Nanobody mutations at a helical site on an HdeA/HdeB family protein

The site on this alphaproteobacterial HdeA/HdeB family protein posed a problem of mixed chemistry. Its helices and an adjoining loop set nonpolar side chains among acidic and basic ones, so a binder had to cover greasy surface while accommodating the charges beside it. All structures and effects on binding described here came from computation, not experiment.

Target sequence: MMLKNSIKSTACAALFVLPTFAVADDSAEQLVQDALPVMHYTCASIAEEADGDEEFVVAVVGKMTALSLYNRQINIEDHAATDEEKAQLREAFIAALSEGCAADKNALLGGVVDNAVKSTLGL

Starting nanobody: QLQLVESGGGLVQAGGSMRLSCAASRNISSDEAGWHRQAPGKQRELVAKILVTGTDYADSVKGRFTISRDNTKNTVYLQMNSLKVEDTAVYYCAAGNILSPRPYWGQGTQVTVSS

Predicted starting complex, target first:
Amino acid sequence: MMLKNSIKSTACAALFVLPTFAVADDSAEQLVQDALPVMHYTCASIAEEADGDEEFVVAVVGKMTALSLYNRQINIEDHAATDEEKAQLREAFIAALSEGCAADKNALLGGVVDNAVKSTLGL
Amino acid sequence: QLQLVESGGGLVQAGGSMRLSCAASRNISSDEAGWHRQAPGKQRELVAKILVTGTDYADSVKGRFTISRDNTKNTVYLQMNSLKVEDTAVYYCAAGNILSPRPYWGQGTQVTVSS
């Protein structure tokens, strides 16, 4: 099974997740488990909860980003190999997050993150 | 801020095995992480990396080295088998994600492979 659809179809299908890729599916389950506790945040509610704690926001966005990258099978280094390219990608990604949250503060942050991944790194 | 501390280095005979550990100060299950090495007088080179999408290895270590992660311990491992004298280097752990301003590095651990 080369397609990485397991988070959308298999992880949500509970304990019967996997007849195949034990290694790949273990990674997917860990990403989902790490992200589940934070998937309820909106742009507004994460700002309120963090109360200026930027490291908290970075950690939450990091978990959402990893899940989005896995679901889309994106390797960041295919888009940015040098330190300069990574810095430019970081700036574009932050700008996309800010724009998405400014457009609707009540949007689920996970959706805003996924849109930012798509707009800066994929389709 | 992320702090990384390598351990497990030392002296080993050629053909032997060794496992390096990289302990992180926070959960890094969502980060890119990897091992680099620097032999005396040489540039630091990538050895292995673990990405969200999978793992990748330098050609010189494929089939001999395995990178893995234990997310319950916030630790990344490098299992090194069939060690060669040419593997002698200081091994550095690195980690970060798309939001990191630059990769974070550990202090390094010396691996010496004797013939």

Numbering ran sequentially along each chain, without an antibody scheme. Initially the binder's CDR1 lay by target D34 and K63, its CDR2 along the target stretch from A66 to E77, and its CDR3 near target V58 and F93. Each mutant was made from the best binder so far, called the parent sequence.

The first mutant combined I98D and P101Y in CDR3. Binder I98 had rested against target I76, L89 and F93, while P101 grazed target R90. For this variant, the interface was predicted to bind far worse. No reliable pose emerged. A carboxylate among nonpolar side chains was a likely cost, though the tyrosine could also have contributed.

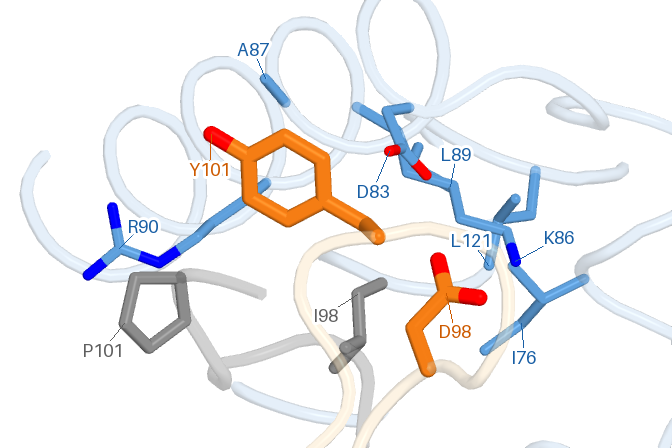
I98D and P101Y laid onto the parent pose near target I76, L89 and R90, with old side chains gray, new ones orange and target residues blue. Throughout, dashed lines are the polar contacts of just the one model drawn; some don't hold up in repeat predictions, and the text doesn't count them.

L99D replaced a CDR3 leucine that nestled among target V58, V61, F93 and I94 and hydrogen-bonded through its backbone to target R90. After the mutation, the binder was expected to hold on far more loosely than the parent. It could not be placed with confidence, probably because aspartate is costly to strip of water in such greasy surroundings.

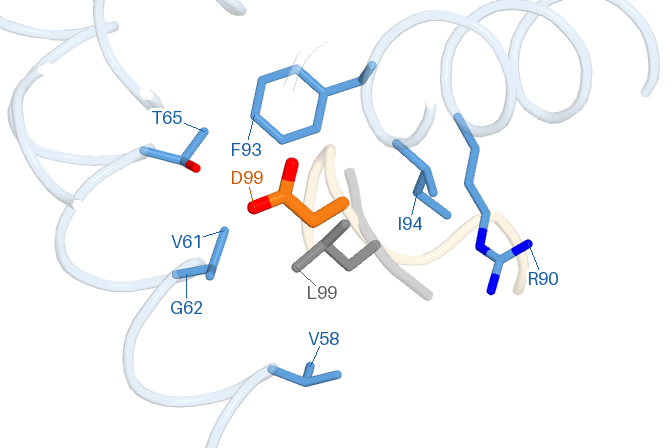
L99D laid onto the parent pose among target V58, V61, F93 and I94.

L51Y and D56S in CDR2 came with P103L in CDR3. Binder L51 had only brushed target N75, and the other two had no lasting contact. This mutant was a stronger predicted binder and became the parent sequence. Y51 lay against target E77 and hydrogen-bonded to it and to target K86, S56 also bonded to E77, and L103 stayed out of steady contact. The pose shifted: binder N27 gained a hydrogen bond to target D34, while binder K49 lost its salt bridge to E77 and ended up near the like-charged K86. Binder E32 no longer sat close to E77, so a friendlier setting for that acid may have helped, though no mutation could be credited alone.

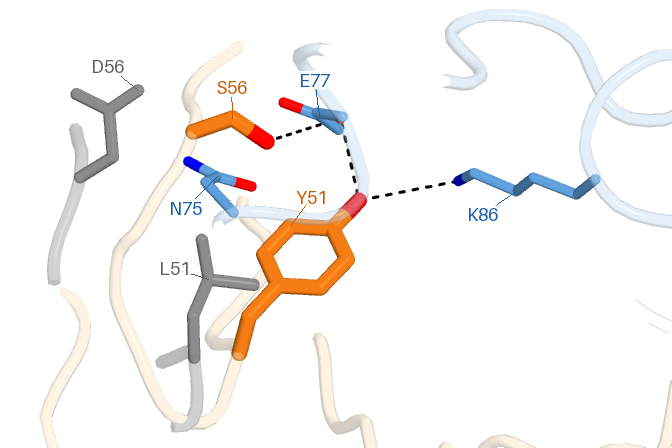
L51Y and D56S beside target N75, E77 and K86.

S100R and P101S changed neighbouring CDR3 residues, the serine skimming target R90 and the proline now resting on it. The modelled interface bound far worse, and no dependable pose was found. Arginine may have repelled R90, or losing proline may have loosened the loop.

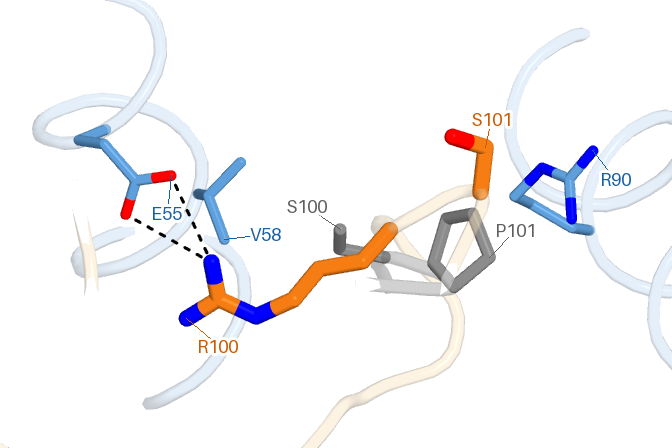
S100R and P101S near target E55, V58 and R90.

S29K, I98K and Y104V were tried together. Binder S29 had hydrogen-bonded to target D34, I98 now lay on target T65 and A66, and Y104 had no stable partner. The predicted grip was far looser than the parent's. With no trustworthy pose, a charge forced into the snug site of I98 was only one plausible cause.

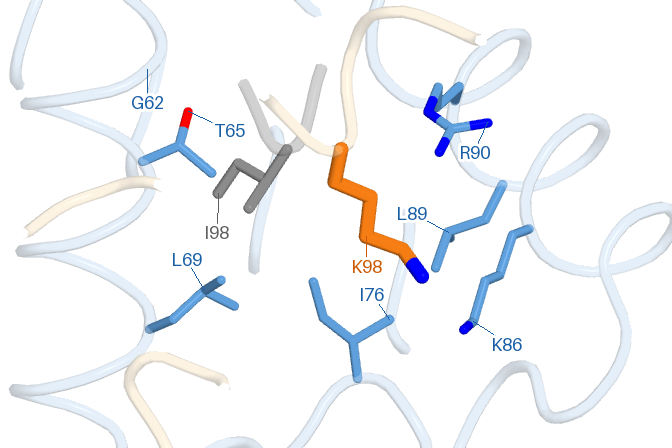
I98K laid onto the parent pose near target T65, L69, K86 and R90.

N27G and I98H replaced the CDR1 asparagine bonded to target D34 and the isoleucine against target T65 and A66. The mutant was computed to be a far weaker binder, and its placement was uncertain. Either the missing amide or a polar ring in place of an aliphatic side chain could have been responsible.

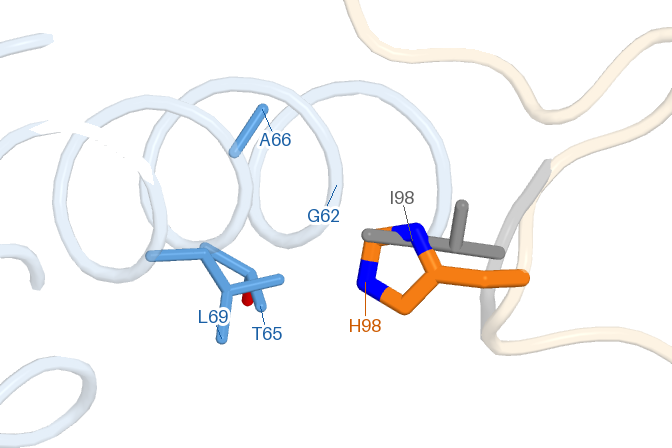
I98H beside target G62, T65, A66 and L69.

S29D, L99D and S100G altered the serine bonded to target D34, the leucine now seated on target V61, G62 and F93, and the serine at the edge of target R90. The interface was predicted to bind far worse, with no convincing pose. L99D had been damaging alone and may have sufficed, while binder D29 could also have repelled D34.

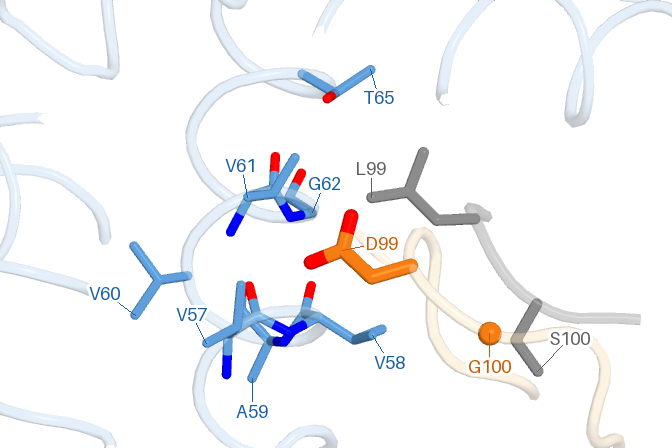
L99D and S100G laid onto the parent pose near target V58, V61 and G62.

S29A and S56H removed hydroxyls that hydrogen-bonded to target D34 and E77, respectively. Afterward the binder was expected to hold on more tightly, and both mutations were carried forward. A29 settled against target Q30 and H56 against E77. Close packing apparently made up for the lost bonds, perhaps because water competes well for surface hydroxyls, but the two contributions could not be separated.

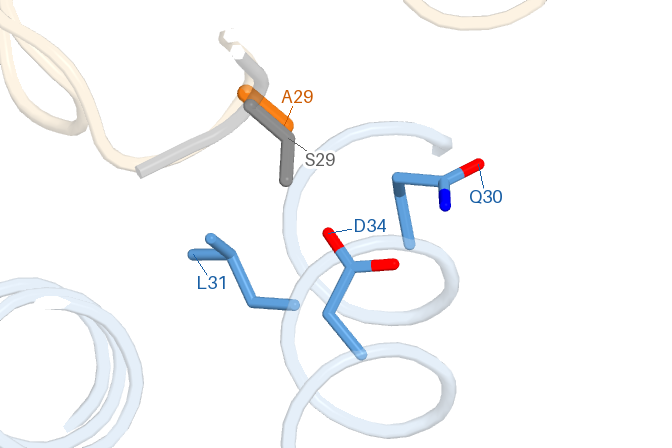
S29A beside target Q30, L31 and D34.

S100E changed only the CDR3 serine that lightly touched target R90. It gave a far weaker predicted binder than the parent. The glutamate lay against target V58 and formed no salt bridge with R90. Binder N97 lost its packing on V58, and binder L99 and P101 lost their holds on R90, suggesting that the longer, charged side chain unseated the loop.

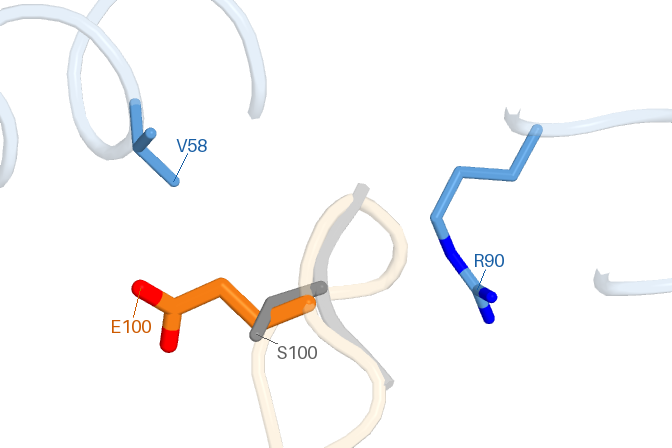
S100E with target V58 and R90.

Y51L restored the original leucine in place of the tyrosine bonded to target E77 and K86. The modelled interface bound about as well as before, and the parent sequence was kept. Leucine still leaned on E77, and binder E32 gained a salt bridge to K86. The tyrosine's hydrogen bonds therefore seemed dispensable, or at least replaceable, in this background.

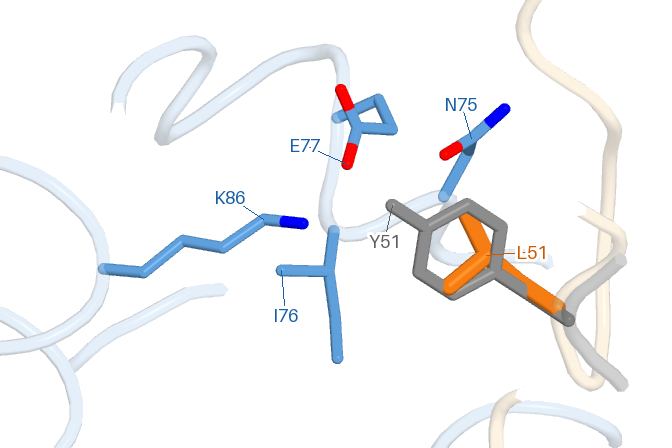
Y51L beside target N75, E77 and K86.

H56D and N97P replaced the histidine on target E77 and a CDR3 asparagine that touched target V58 and hydrogen-bonded to its backbone. The binder's predicted hold was looser than the parent's. D56 put a negative charge beside E77, P97 kept only the packing on V58, and binder Y51 traded its bonds to target E77 and K86 for one to target N75. Repulsion between the acids was a likely factor, although proline may also have strained CDR3.

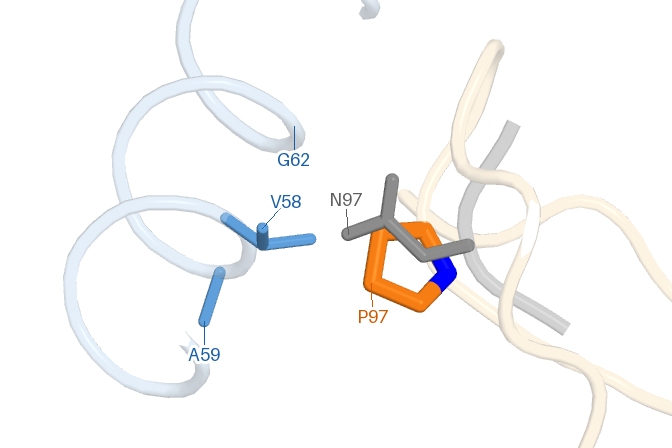
N97P beside target V58, A59 and G62.

V52Q and L99P changed the CDR2 valine touching target L31 and the leucine on target V61, G62 and F93, whose backbone bonded to target R90. This was a far weaker binder by prediction, without a settled pose. Proline lacks leucine's reach and its backbone NH, and glutamine added polarity at a nonpolar contact, so either could have hurt.

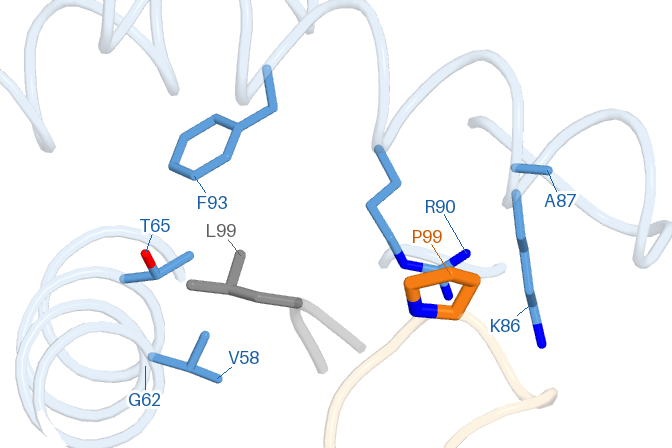
L99P laid onto the parent pose near target G62, R90 and F93.

T53V exchanged a CDR2 threonine that lay against target Y70, Q73 and I74 and hydrogen-bonded to the I74 backbone. The interface was computed to bind better, and this mutant became the parent sequence. Valine kept those neighbours and added target N75, while binder V52 moved from target L31 to Y70. A methyl in place of the hydroxyl preserved the branched shape, and probably suited the nearby nonpolar side chains enough to outweigh the lost bond.

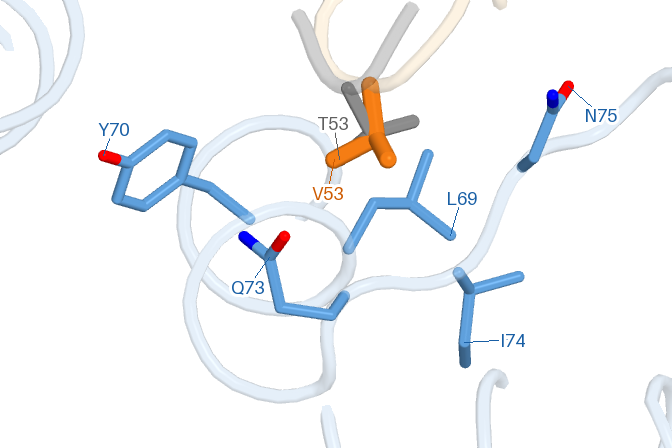
T53V against target Y70, Q73, I74 and N75.

Y51G, H56N and N97T replaced both binder rings lying on target E77, along with the asparagine bonded to the backbone of target V58. The binder was then expected to hold on far more loosely. G51 had no steady contact, while N56 still touched E77 and T97 touched V58 without the bond. Since leucine had been tolerated at 51, losing side-chain bulk there was a plausible contributor.

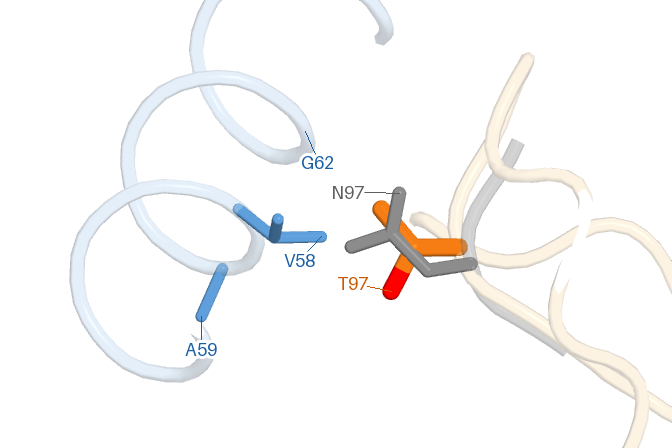
N97T beside target V58, A59 and G62.

K49D, V52F and N97L altered the CDR2 lysine near target K86, the valine on target A66 and Y70, and the asparagine at target V58. The result was a far weaker predicted binder that could not be reliably positioned. Aspartate might have complemented K86, but any benefit was apparently outweighed, perhaps by crowding from phenylalanine.

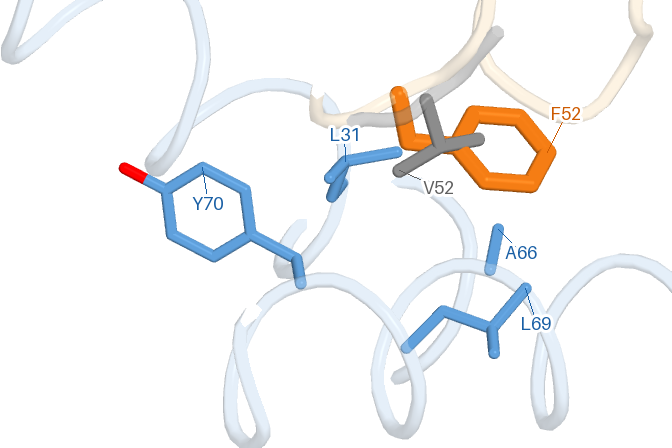
V52F among target L31, A66, L69 and Y70.

L99H and Y104R replaced the leucine against target V61, G62 and F93 and a CDR3 tyrosine that just reached target E55. For this pair, modelled binding was far worse and no clear pose resulted. Histidine probably matched the nonpolar patch poorly, in keeping with the other replacements of L99, though the arginine's part was unknown.

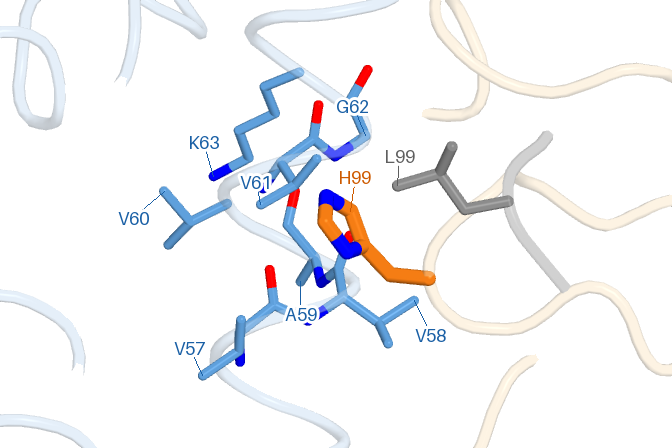
L99H laid onto the parent pose near target V58, V61 and G62.

Y51L, H56Y and N97T changed the tyrosine and histidine on target E77 and the asparagine bonded to target V58. The predicted hold was looser than the parent's. L51 and T97 kept their packing without hydrogen bonds, Y56 found no steady partner, and binder L99 slipped off target V61 and G62. Y51L alone had been neutral in an earlier parent, which pointed toward the other mutations or the combination.

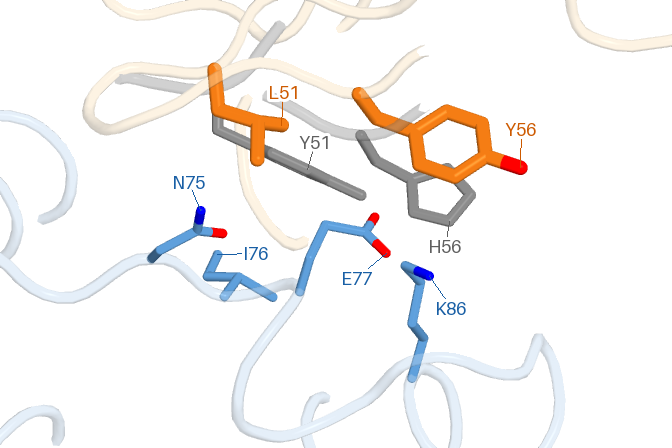
Y51L and H56Y near target N75, E77 and K86.

V53E and G54S changed the valine lying along target Y70, Q73, I74 and N75 and the adjacent glycine, which grazed N75. The mutant was computed to be a far weaker binder. E53 lost steady contact, S54 only skimmed target N75 and E77, and a shift in pose brought binder E32 near E77 again. A charge at 53 probably disfavoured that seat, although the loop may also have needed glycine's flexibility.

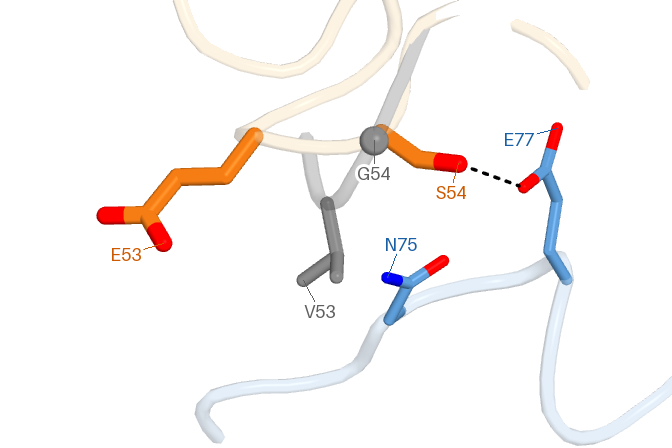
V53E and G54S near target N75 and E77, with the parent binder laid onto the new pose.

V53I and N97V enlarged that same valine on target Y70 and the adjoining loop and replaced the asparagine bonded to the backbone of target V58. The interface was predicted to bind much as before, so the parent was retained. I53 kept valine's partners and V97 still touched V58, while binder I98 gained packing and L99 lost some. The hydrogen bond at 97 appeared inessential, unless opposing effects cancelled.

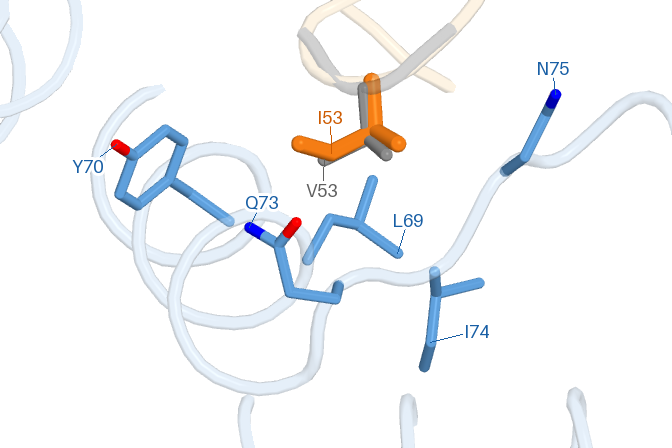
V53I against target Y70, Q73, I74 and N75.

The best design overall was the one produced by T53V. It carried S29A, L51Y, T53V, D56H (by way of serine) and P103L, and was predicted to bind far better than the starting nanobody, with a confidently modelled interface.

Final sequence: QLQLVESGGGLVQAGGSMRLSCAASRNIASDEAGWHRQAPGKQRELVAKIYVVGTHYADSVKGRFTISRDNTKNTVYLQMNSLKVEDTAVYYCAAGNILSPRLYWGQGTQVTVSS

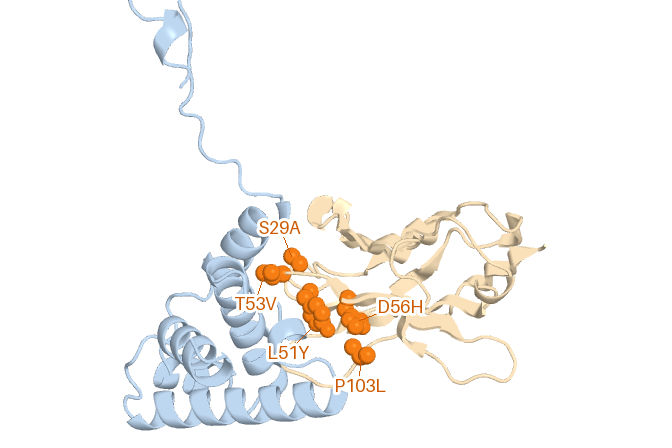
The final complex, with the target pale blue, the binder pale orange and side chains that differ from the start as orange spheres.

The predictions favored a binder anchored by aliphatic side chains. In CDR3 these were I98 on target T65 and A66 and L99 on target V61, G62 and F93, followed by a small S100 and by P101 against target R90. In CDR2 they were V52 on target A66 and Y70 and a branched nonpolar residue at 53, valine or perhaps isoleucine, against target Y70 and the neighbouring loop.

Around those anchors, the predictions favored tyrosine or leucine at binder 51 and histidine at 56 against target E77, with binder A29 on target Q30 and binder N27 bonded to target D34. Position 97 accepted asparagine or, alongside I53, valine against target V58. Mutants with charged or polar replacements at 98 or 99, long charged residues at 100, glycine at 51 or acids at 53 or 56 were all disfavored, though only L99D and S100E were tested singly. Overall, close packing seemed to matter more to predicted binding than preserving individual side-chain hydrogen bonds.